Nanobody design against a Ferroglobus DsrE family protein

The target is a DsrE family protein from Ferroglobus: MKNVSVIFHSGSYDRVHHGLSIALSALLMGGKAKLYFTHASLKYVKKGVKPSEKIVVEGDEYYAERYVSSVEEGHVEKLEEMIRYCKEVGAEIYACPASMAMLNISRDELIDEVDEVIGLSDFINRSKDFDLIFI

The starting nanobody, numbered sequentially along the chain: QVKLQQSGGGLVQPGGSLRLSCAASESPSEEFINGWYRQAPGNQRELVATITAGGITNYADSVKGRFTISRDNAKNTVYLQMNNLEPGDTAVYYCNLLELSSSGRYGLYWGQGTQVTVSS

Computed backbone of the complex, before any changes:
Amino acid sequence: MKNVSVIFHSGSYDRVHHGLSIALSALLMGGKAKLYFTHASLKYVKKGVKPSEKIVVEGDEYYAERYVSSVEEGHVEKLEEMIRYCKEVGAEIYACPASMAMLNISRDELIDEVDEVIGLSDFINRSKDFDLIFI
Amino acid sequence: QVKLQQSGGGLVQPGGSLRLSCAASESPSEEFINGWYRQAPGNQRELVATITAGGITNYADSVKGRFTISRDNAKNTVYLQMNNLEPGDTAVYYCNLLELSSSGRYGLYWGQGTQVTVSS
């Protein structure tokens, strides 16, 4: 049984999407998942424009083009749906207040799936006995 | 596409028992998780119990030792056996199913909800 805590730092759609896939895999295997959105990843838990409507993929141009096409063609689940699936099968979702302040994001601008705004030390403490993954 | 039909709720006295059922209209894919959730008025929906395709179970602390989740694979039905019920267990109970198909597609489905009332 795998328990995972994922700290999201990256603003790259494909990296955040894969971190959500790791969390869903843990949940499907009967483990627990905690998700912590920080820095550039906070844009993925803001209300408003859905992530899949403005896909930013960092890295090689060919890879980025193929990835965006795969999402548009329906071969890759939309990131906002991955967040919803995680939440609705038991993931705990948190956001970093220091990152919110840096990006001028208030609590009421976060999507409903975010359970709490907590500091990094609190998240690490709650992740005792979890495998910690940084993305 | 997949429909989840719930049954088995009702009114019961404290200390009593109920068994909830949630039948799926189709067999799930090989990778899936079923869950039972509950929502009392004015509260957020909370996780009660889950069971994976492999039979691994998880329970909320508030129900451990009193509730048992199980699944009959032949009937595509997940159950929640609720024993030693307390007034604090009063809520609408929902089942769900998250599956991952062989094509890599996810599907998340919710049952319609069933009322459980524990009252003297």

All structures and binding effects here are computed, not measured.

The first mutant carries Glu31→Phe, Arg105→Leu and Tyr106→Asn. In the starting binder, Glu31 in CDR1 grazes target Leu28. In CDR3, Arg105 forms a salt bridge with target Glu77, and Tyr106 lies against target Leu24, Glu77, Met82 and Tyr85. With these mutations, the complex is predicted to be far less stable. No reliable pose emerges, but losing both a large ring and a charge pair is a likely cause.

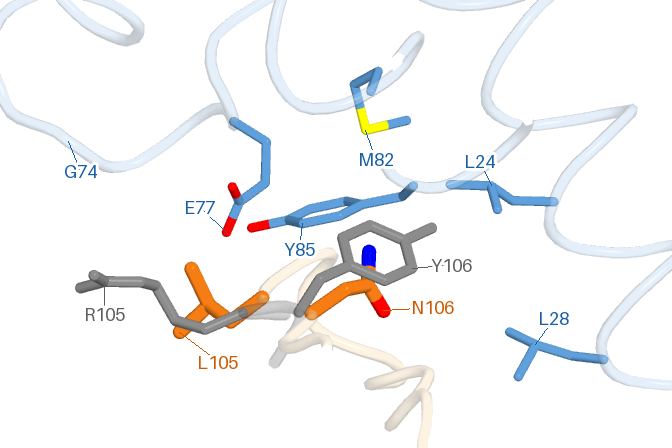
Tyr106→Asn and Arg105→Leu, overlaid on the earlier pose near target Leu24, Glu77 and Tyr85, with old side chains gray, new ones orange and target residues blue. The close-ups each come from a single predicted structure, whose polar contacts are dashed; the text goes by what most predictions agree on, which may be fewer bonds.

Next come Ile33→Asn, Gly54→Ser and Asn58→Thr. Ile33 touches target Leu28 and Val89; in CDR2, Gly54 has no steady contact and Asn58 hydrogen-bonds to the backbone of target Gly30. This mutant plausibly binds better, by prediction, and becomes the current lead. Asn33 bonds to the backbone of target Leu27, Ser54 stays free, and Thr58 makes only glancing contact. Binder Tyr106 gains hydrogen bonds to target Ser21 and Ser25. The new bonds may outweigh those lost to target Gly30 and Glu88.

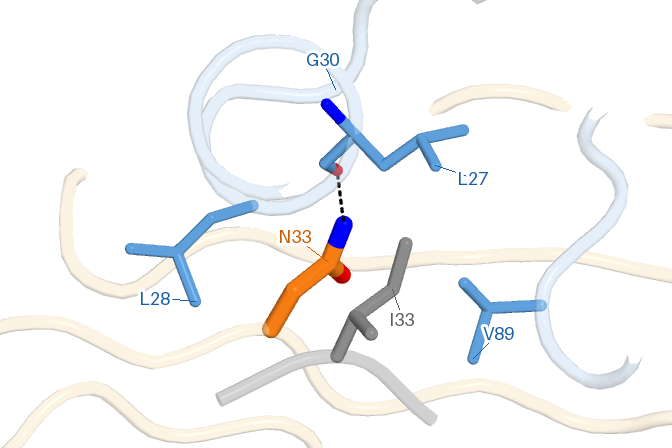
Ile33→Asn beside target Leu27, Leu28 and Val89.

Glu31→Phe and Tyr106→Ser replace a residue resting on target Leu28 and the ring that now reaches target Ser21 and Ser25. Predicted binding is impaired. The pose shifts, Phe31 finds no steady partner, and Ser106 hydrogen-bonds to target Tyr85, probably a poor exchange for the ring's broad packing.

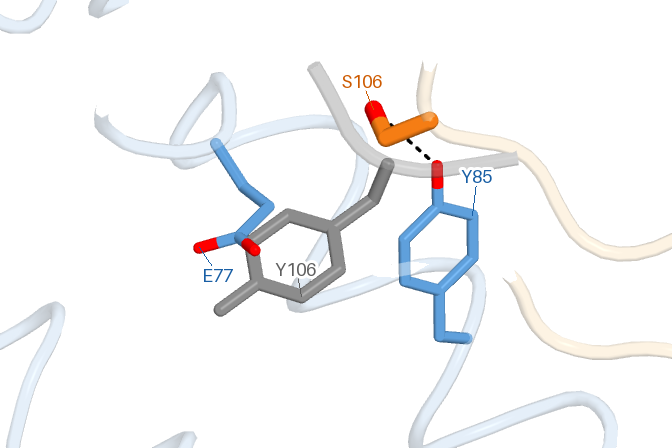
Tyr106→Ser near target Glu77 and Tyr85, with the old binder overlaid on the new pose.

Thr52→Leu, Tyr106→Met and Gly107→Val alter a contact with target Met29, the same ring, and a glycine that brushes target Tyr85. Bearing these, the binder is expected to bind far less strongly. It has no dependable pose. Methionine lacks tyrosine's hydroxyl and valine restricts the backbone, so either could unsettle CDR3.

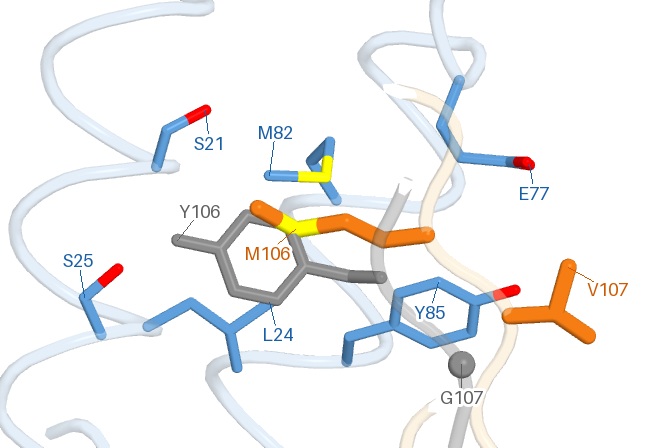
Tyr106→Met and Gly107→Val near target Ser21, Leu24, Met82 and Tyr85.

Another mutant combines Asn96→Ala, Gly107→Lys and Leu108→Met. Asn96 and Gly107 only skim the target, whereas Leu108 sits against target Tyr85, Glu88 and Val89. If the binder acquires all three, the modelled complex is much less stable. The binder shifts, Ala96 and Lys107 make no lasting contact, and Met108 misses target Glu88. Branched leucine may fit this helix better than flexible methionine.

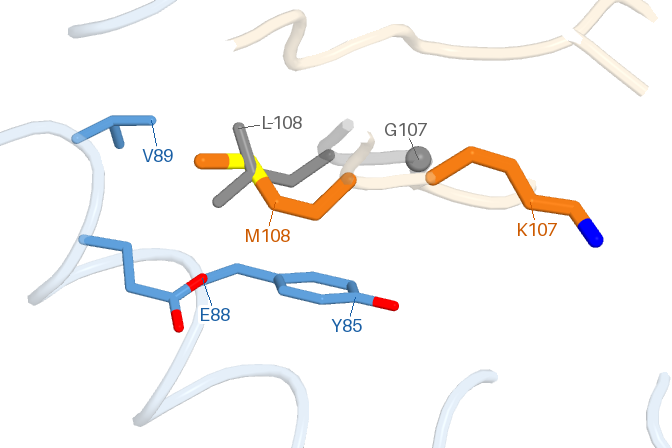
Leu108→Met and Gly107→Lys beside target Tyr85, Glu88 and Val89.

Glu31→Ile and Arg105→Asp change a neighbor of target Leu28 and the arginine that engages target Glu77 and the Gly74 backbone. With this pair in place, the prediction is weaker binding. Ile31 keeps its contact, but Asp105 merely grazes target His75, and binder Tyr106 loses its bonds to the target serines. A negative charge near target Glu77 is probably unfavorable.

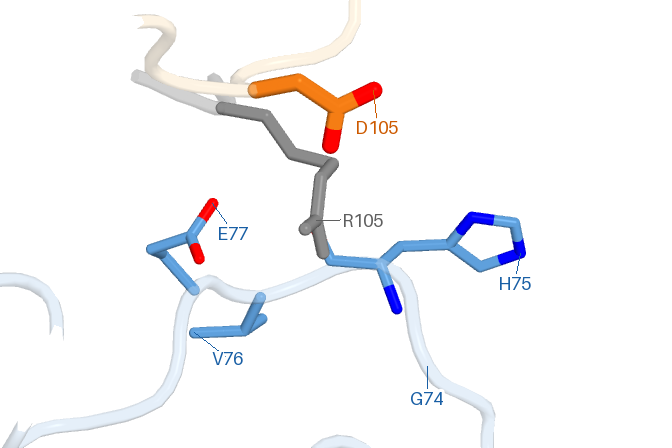
Arg105→Asp near target Gly74, His75 and Glu77.

Glu31→His comes next with Leu98→Ser. Both old residues touch target Leu28, and Leu98 also meets target Leu24 and Leu27. Computed binding is severely impaired. In a shifted pose, His31 has no steady contact, Ser98 retains only target Leu28, and binder Asn33 loses its hold. A small polar side chain likely covers these leucines poorly.

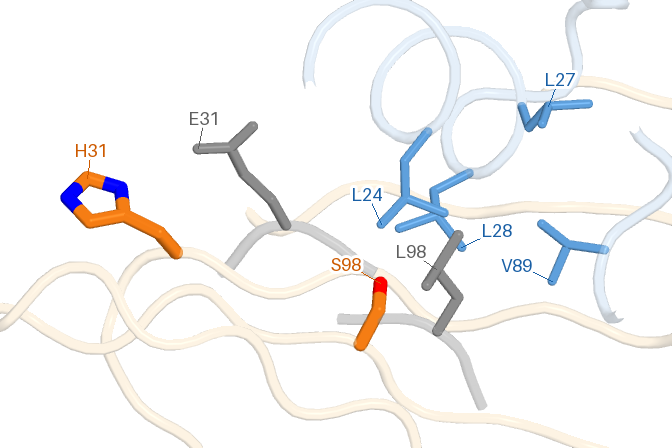
Leu98→Ser and Glu31→His near target Leu24, Leu27 and Leu28.

Ile56→Val, Asn96→Met and Leu98→Met change a residue with no steady contact, one grazing target Val89, and the one covering the target's leucine patch. This binder is predicted to bind far less strongly. Val56 remains free, Met96 skims target Leu28, and Met98 reaches target Leu24, Leu28 and Tyr85. However, the pose moves, breaking binder Asn33's contacts and Arg105's salt bridge, which suggests that hydrophobicity alone is not enough here.

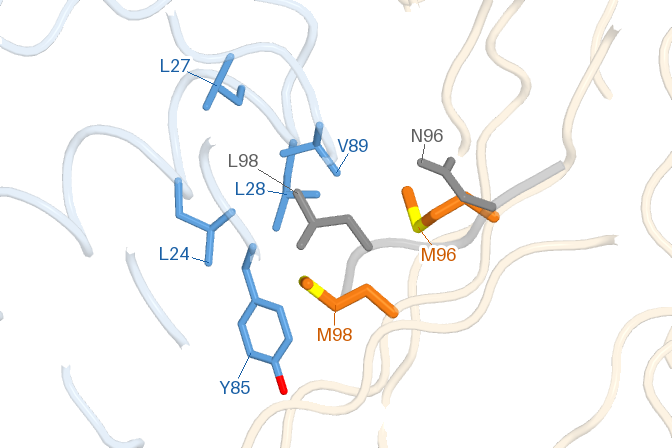
Leu98→Met and Asn96→Met near target Leu24, Leu28 and Tyr85.

Asn96→Tyr, Arg105→Gln and Leu108→Phe affect the light touch on target Val89, the salt bridge to target Glu77, and the packing along the target's Tyr85 helix. Together they should, by prediction, leave the complex far less stable. Without a reliable pose, crowding by the new rings and loss of the charge are only possible explanations.

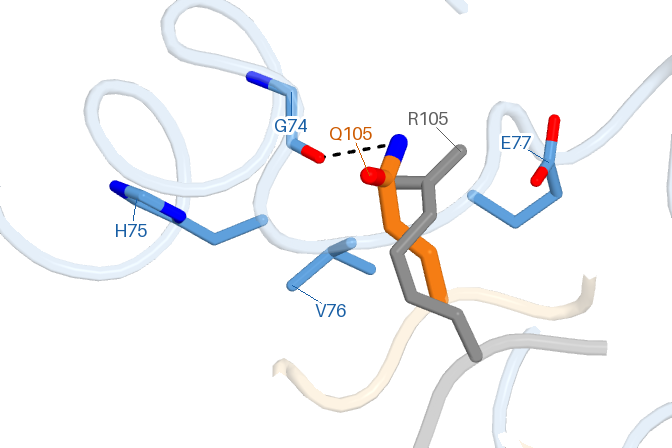
Arg105→Gln near target Gly74 and Glu77.

Gly107→Asn and Leu108→Pro replace the glycine beside target Tyr85 and the leucine spanning target Tyr85, Glu88 and Val89. With both in place, the modelled binder binds much worse. Asn107 has no stable partner, Pro108 retains only target Tyr85, and binder Tyr106 loses its packing on that residue. Proline's short reach and rigid backbone may both contribute.

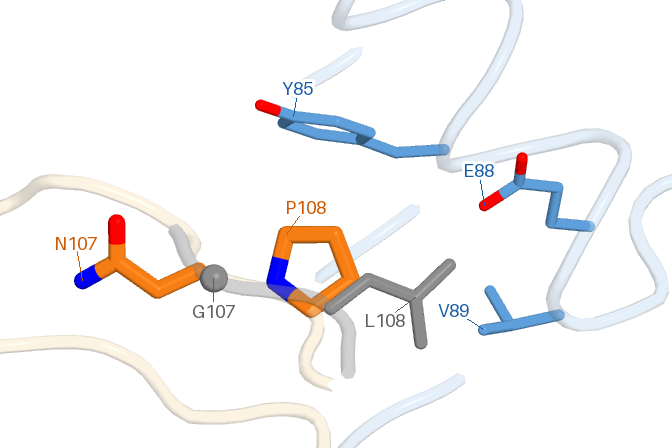
Leu108→Pro and Gly107→Asn beside target Tyr85, Glu88 and Val89.

Asn33→Val and Tyr106→Arg exchange residues that hydrogen-bond to target Leu27 and to target Ser21 and Ser25, respectively. Predicted binding drops sharply. The binder repositions, Val33 disengages, and Arg106 bonds to the backbone of target Gly74, while binder Arg105 loses that bond and its salt bridge. Arginine seems unable to replace the ring on a largely hydrophobic surface.

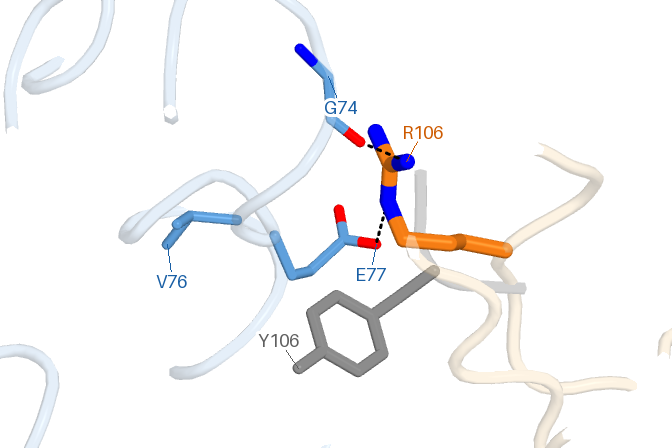
Tyr106→Arg near target Gly74 and Glu77, with the old binder overlaid on the new pose.

Asn33→Met and Thr58→Asn change the contact with target Leu27 and Leu28 and a faint one with target Met1 and Gly30. Bearing them, the binder is expected to bind more strongly, and it becomes the current lead. Met33 rests against target Leu27, and Asn58 recovers its bond to the backbone of target Gly30. Either the nonpolar packing or the restored bond could explain the gain.

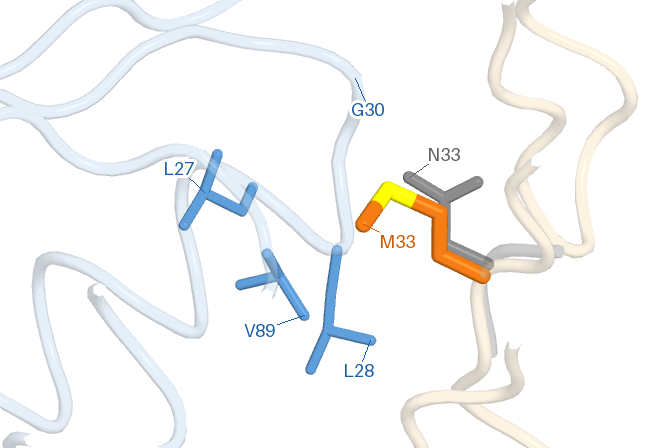
Asn33→Met beside target Leu27, Leu28 and Val89.

Thr52→Val and Leu98→Phe follow. In the current lead, Thr52 only skims target Leu27 through Gly30, and Leu98 touches target Leu28 and Val89. With these mutations the computed complex is more stable, and both are carried forward. Val52 settles against target Leu28, Met29 and Gly30, while Phe98 spans target Leu24, Leu28, Tyr85 and Val89. The ring probably fills space between the two helices, and valine offers threonine's shape without its polarity, though neither effect is isolated.

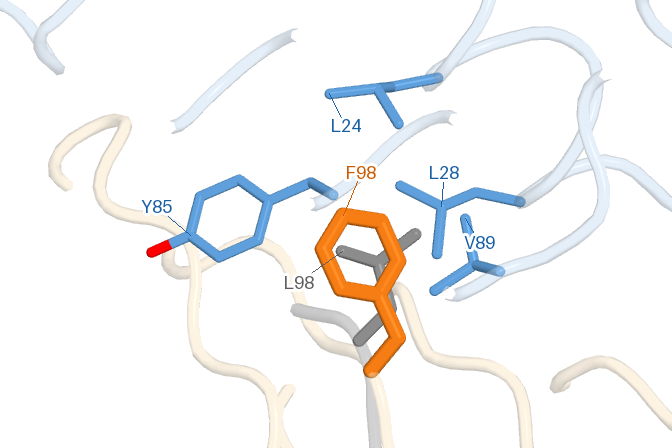
Leu98→Phe among target Leu24, Leu28, Tyr85 and Val89.

Phe32→Leu and Leu108→Tyr replace a residue grazing target Leu28 and the leucine on target Tyr85, Glu88 and Val89. With these in place, the binder is predicted to bind far worse than the current lead. Leu32 remains marginal, Tyr108 misses target Val89, and binder Trp110 loses a hydrogen bond to target Glu88. Tyrosine may be too bulky for this spot.

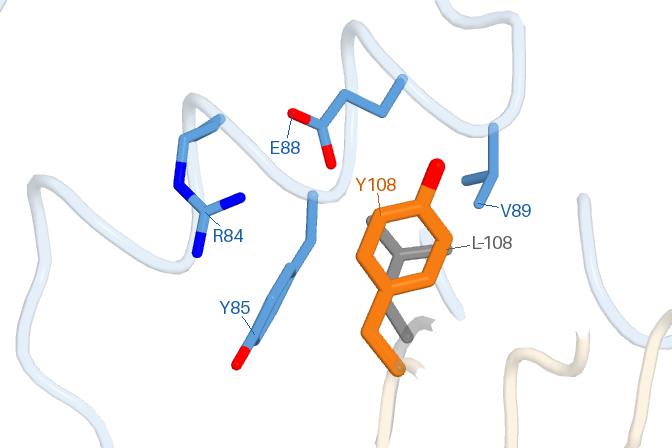
Leu108→Tyr beside target Tyr85, Glu88 and Val89.

Arg105→Phe, Tyr106→Arg and Leu108→Val all fall in CDR3. Arg105 now only brushes target Gly74 and Glu77, while Tyr106 and Leu108 pack against target Tyr85 and its surroundings. Modelled binding is greatly impaired. No trustworthy pose results, plausibly because two major packing residues are lost together.

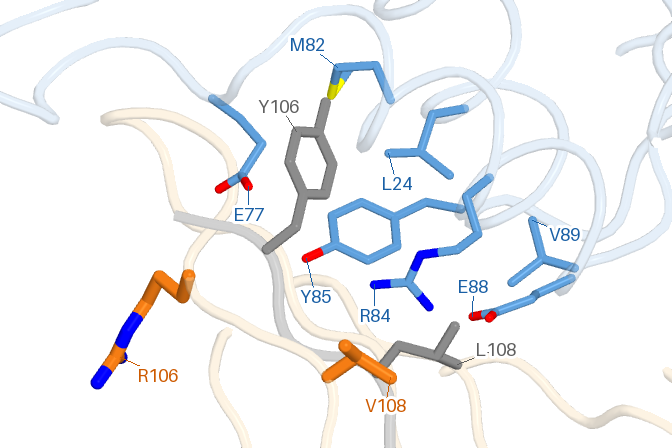
Tyr106→Arg and Leu108→Val near target Leu24, Glu77, Tyr85 and Val89.

Val52→His and Leu108→Val alter the contacts with target Leu28 through Gly30 and with the target's Tyr85 helix. So changed, the binder is expected to bind much more weakly. His52 hydrogen-bonds to the backbone of target Leu28 and Gly30, but binder Met33, Ile56 and Leu100 lose contacts, and Val108 reaches only target Tyr85. The new bonds apparently do not repay the lost packing.

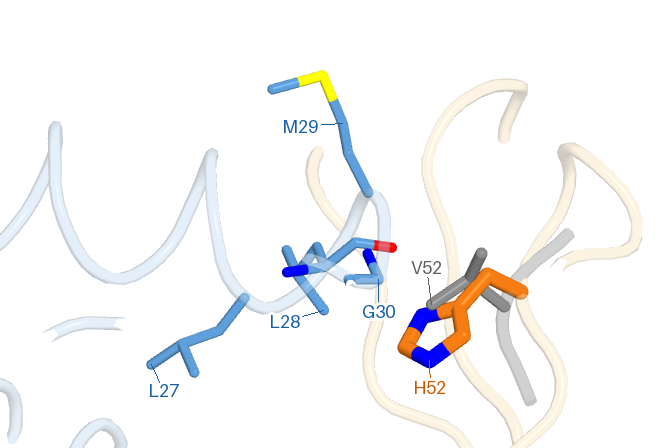
Val52→His beside target Leu28, Met29 and Gly30.

Phe32→Tyr, Ile56→Met and Leu108→Tyr replace residues that respectively graze target Leu28, touch target Gly30 and lie along the target's Tyr85 helix. Given all three, the predicted complex is far less stable. Tyr32 stays peripheral and Met56 adds target Met1. Tyr108 hydrogen-bonds to target Glu88 but again misses Val89, and binder Trp110 loses its hold on that glutamate, perhaps displaced by the ring.

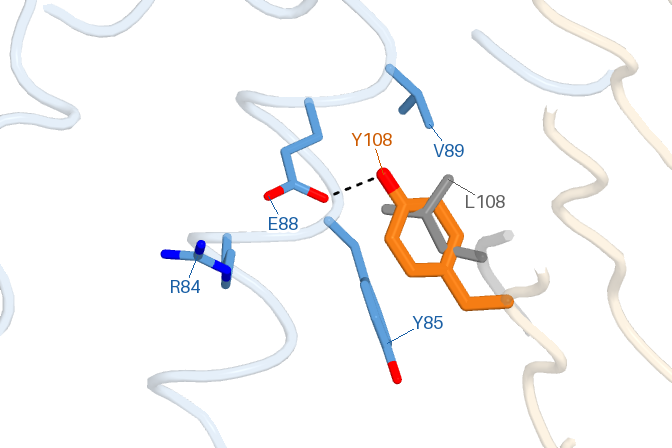
Leu108→Tyr near target Arg84, Tyr85, Glu88 and Val89.

The best design overall carries Ile33→Met, Thr52→Val, Gly54→Ser and Leu98→Phe, and is predicted to bind far better than the start, with a confidently modelled interface: QVKLQQSGGGLVQPGGSLRLSCAASESPSEEFMNGWYRQAPGNQRELVATIVASGITNYADSVKGRFTISRDNAKNTVYLQMNNLEPGDTAVYYCNLFELSSSGRYGLYWGQGTQVTVSS

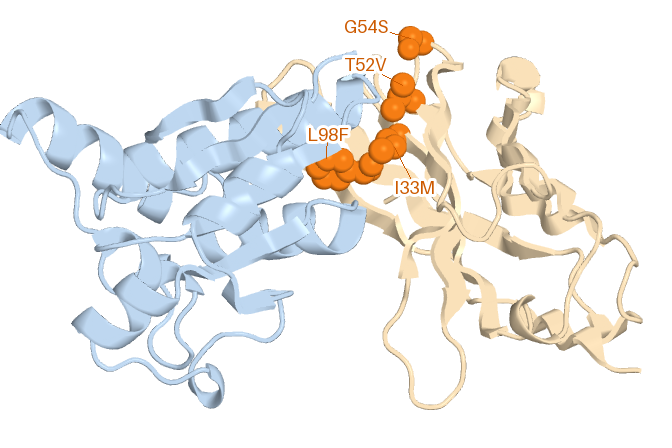
The final complex, with the target pale blue, the binder pale orange and side chains that differ from the start as orange spheres.

The predictions favor close hydrophobic cover of the target helices bearing Leu24 and Leu28, and Tyr85 and Val89. The binder's CDR3 supplies most of it: phenylalanine at 98 bridges the helices, tyrosine at 106 packs broadly, and leucines at 100 and 108 meet one helix each. Around this core, the favored binder has methionine at 33, compact valine at 52 and asparagine at 58 for the backbone of target Gly30, while framework Tyr37 and Trp110 hydrogen-bond to target Glu88.

The predictions disfavor every mutant that replaces binder Tyr106, Gly107 or Leu108, as well as those with serine at 98 or aspartate at 105. These mutations always come with others, so individual blame is inferred. The pattern favors keeping the CDR3 packing intact over trading it for extra hydrogen bonds.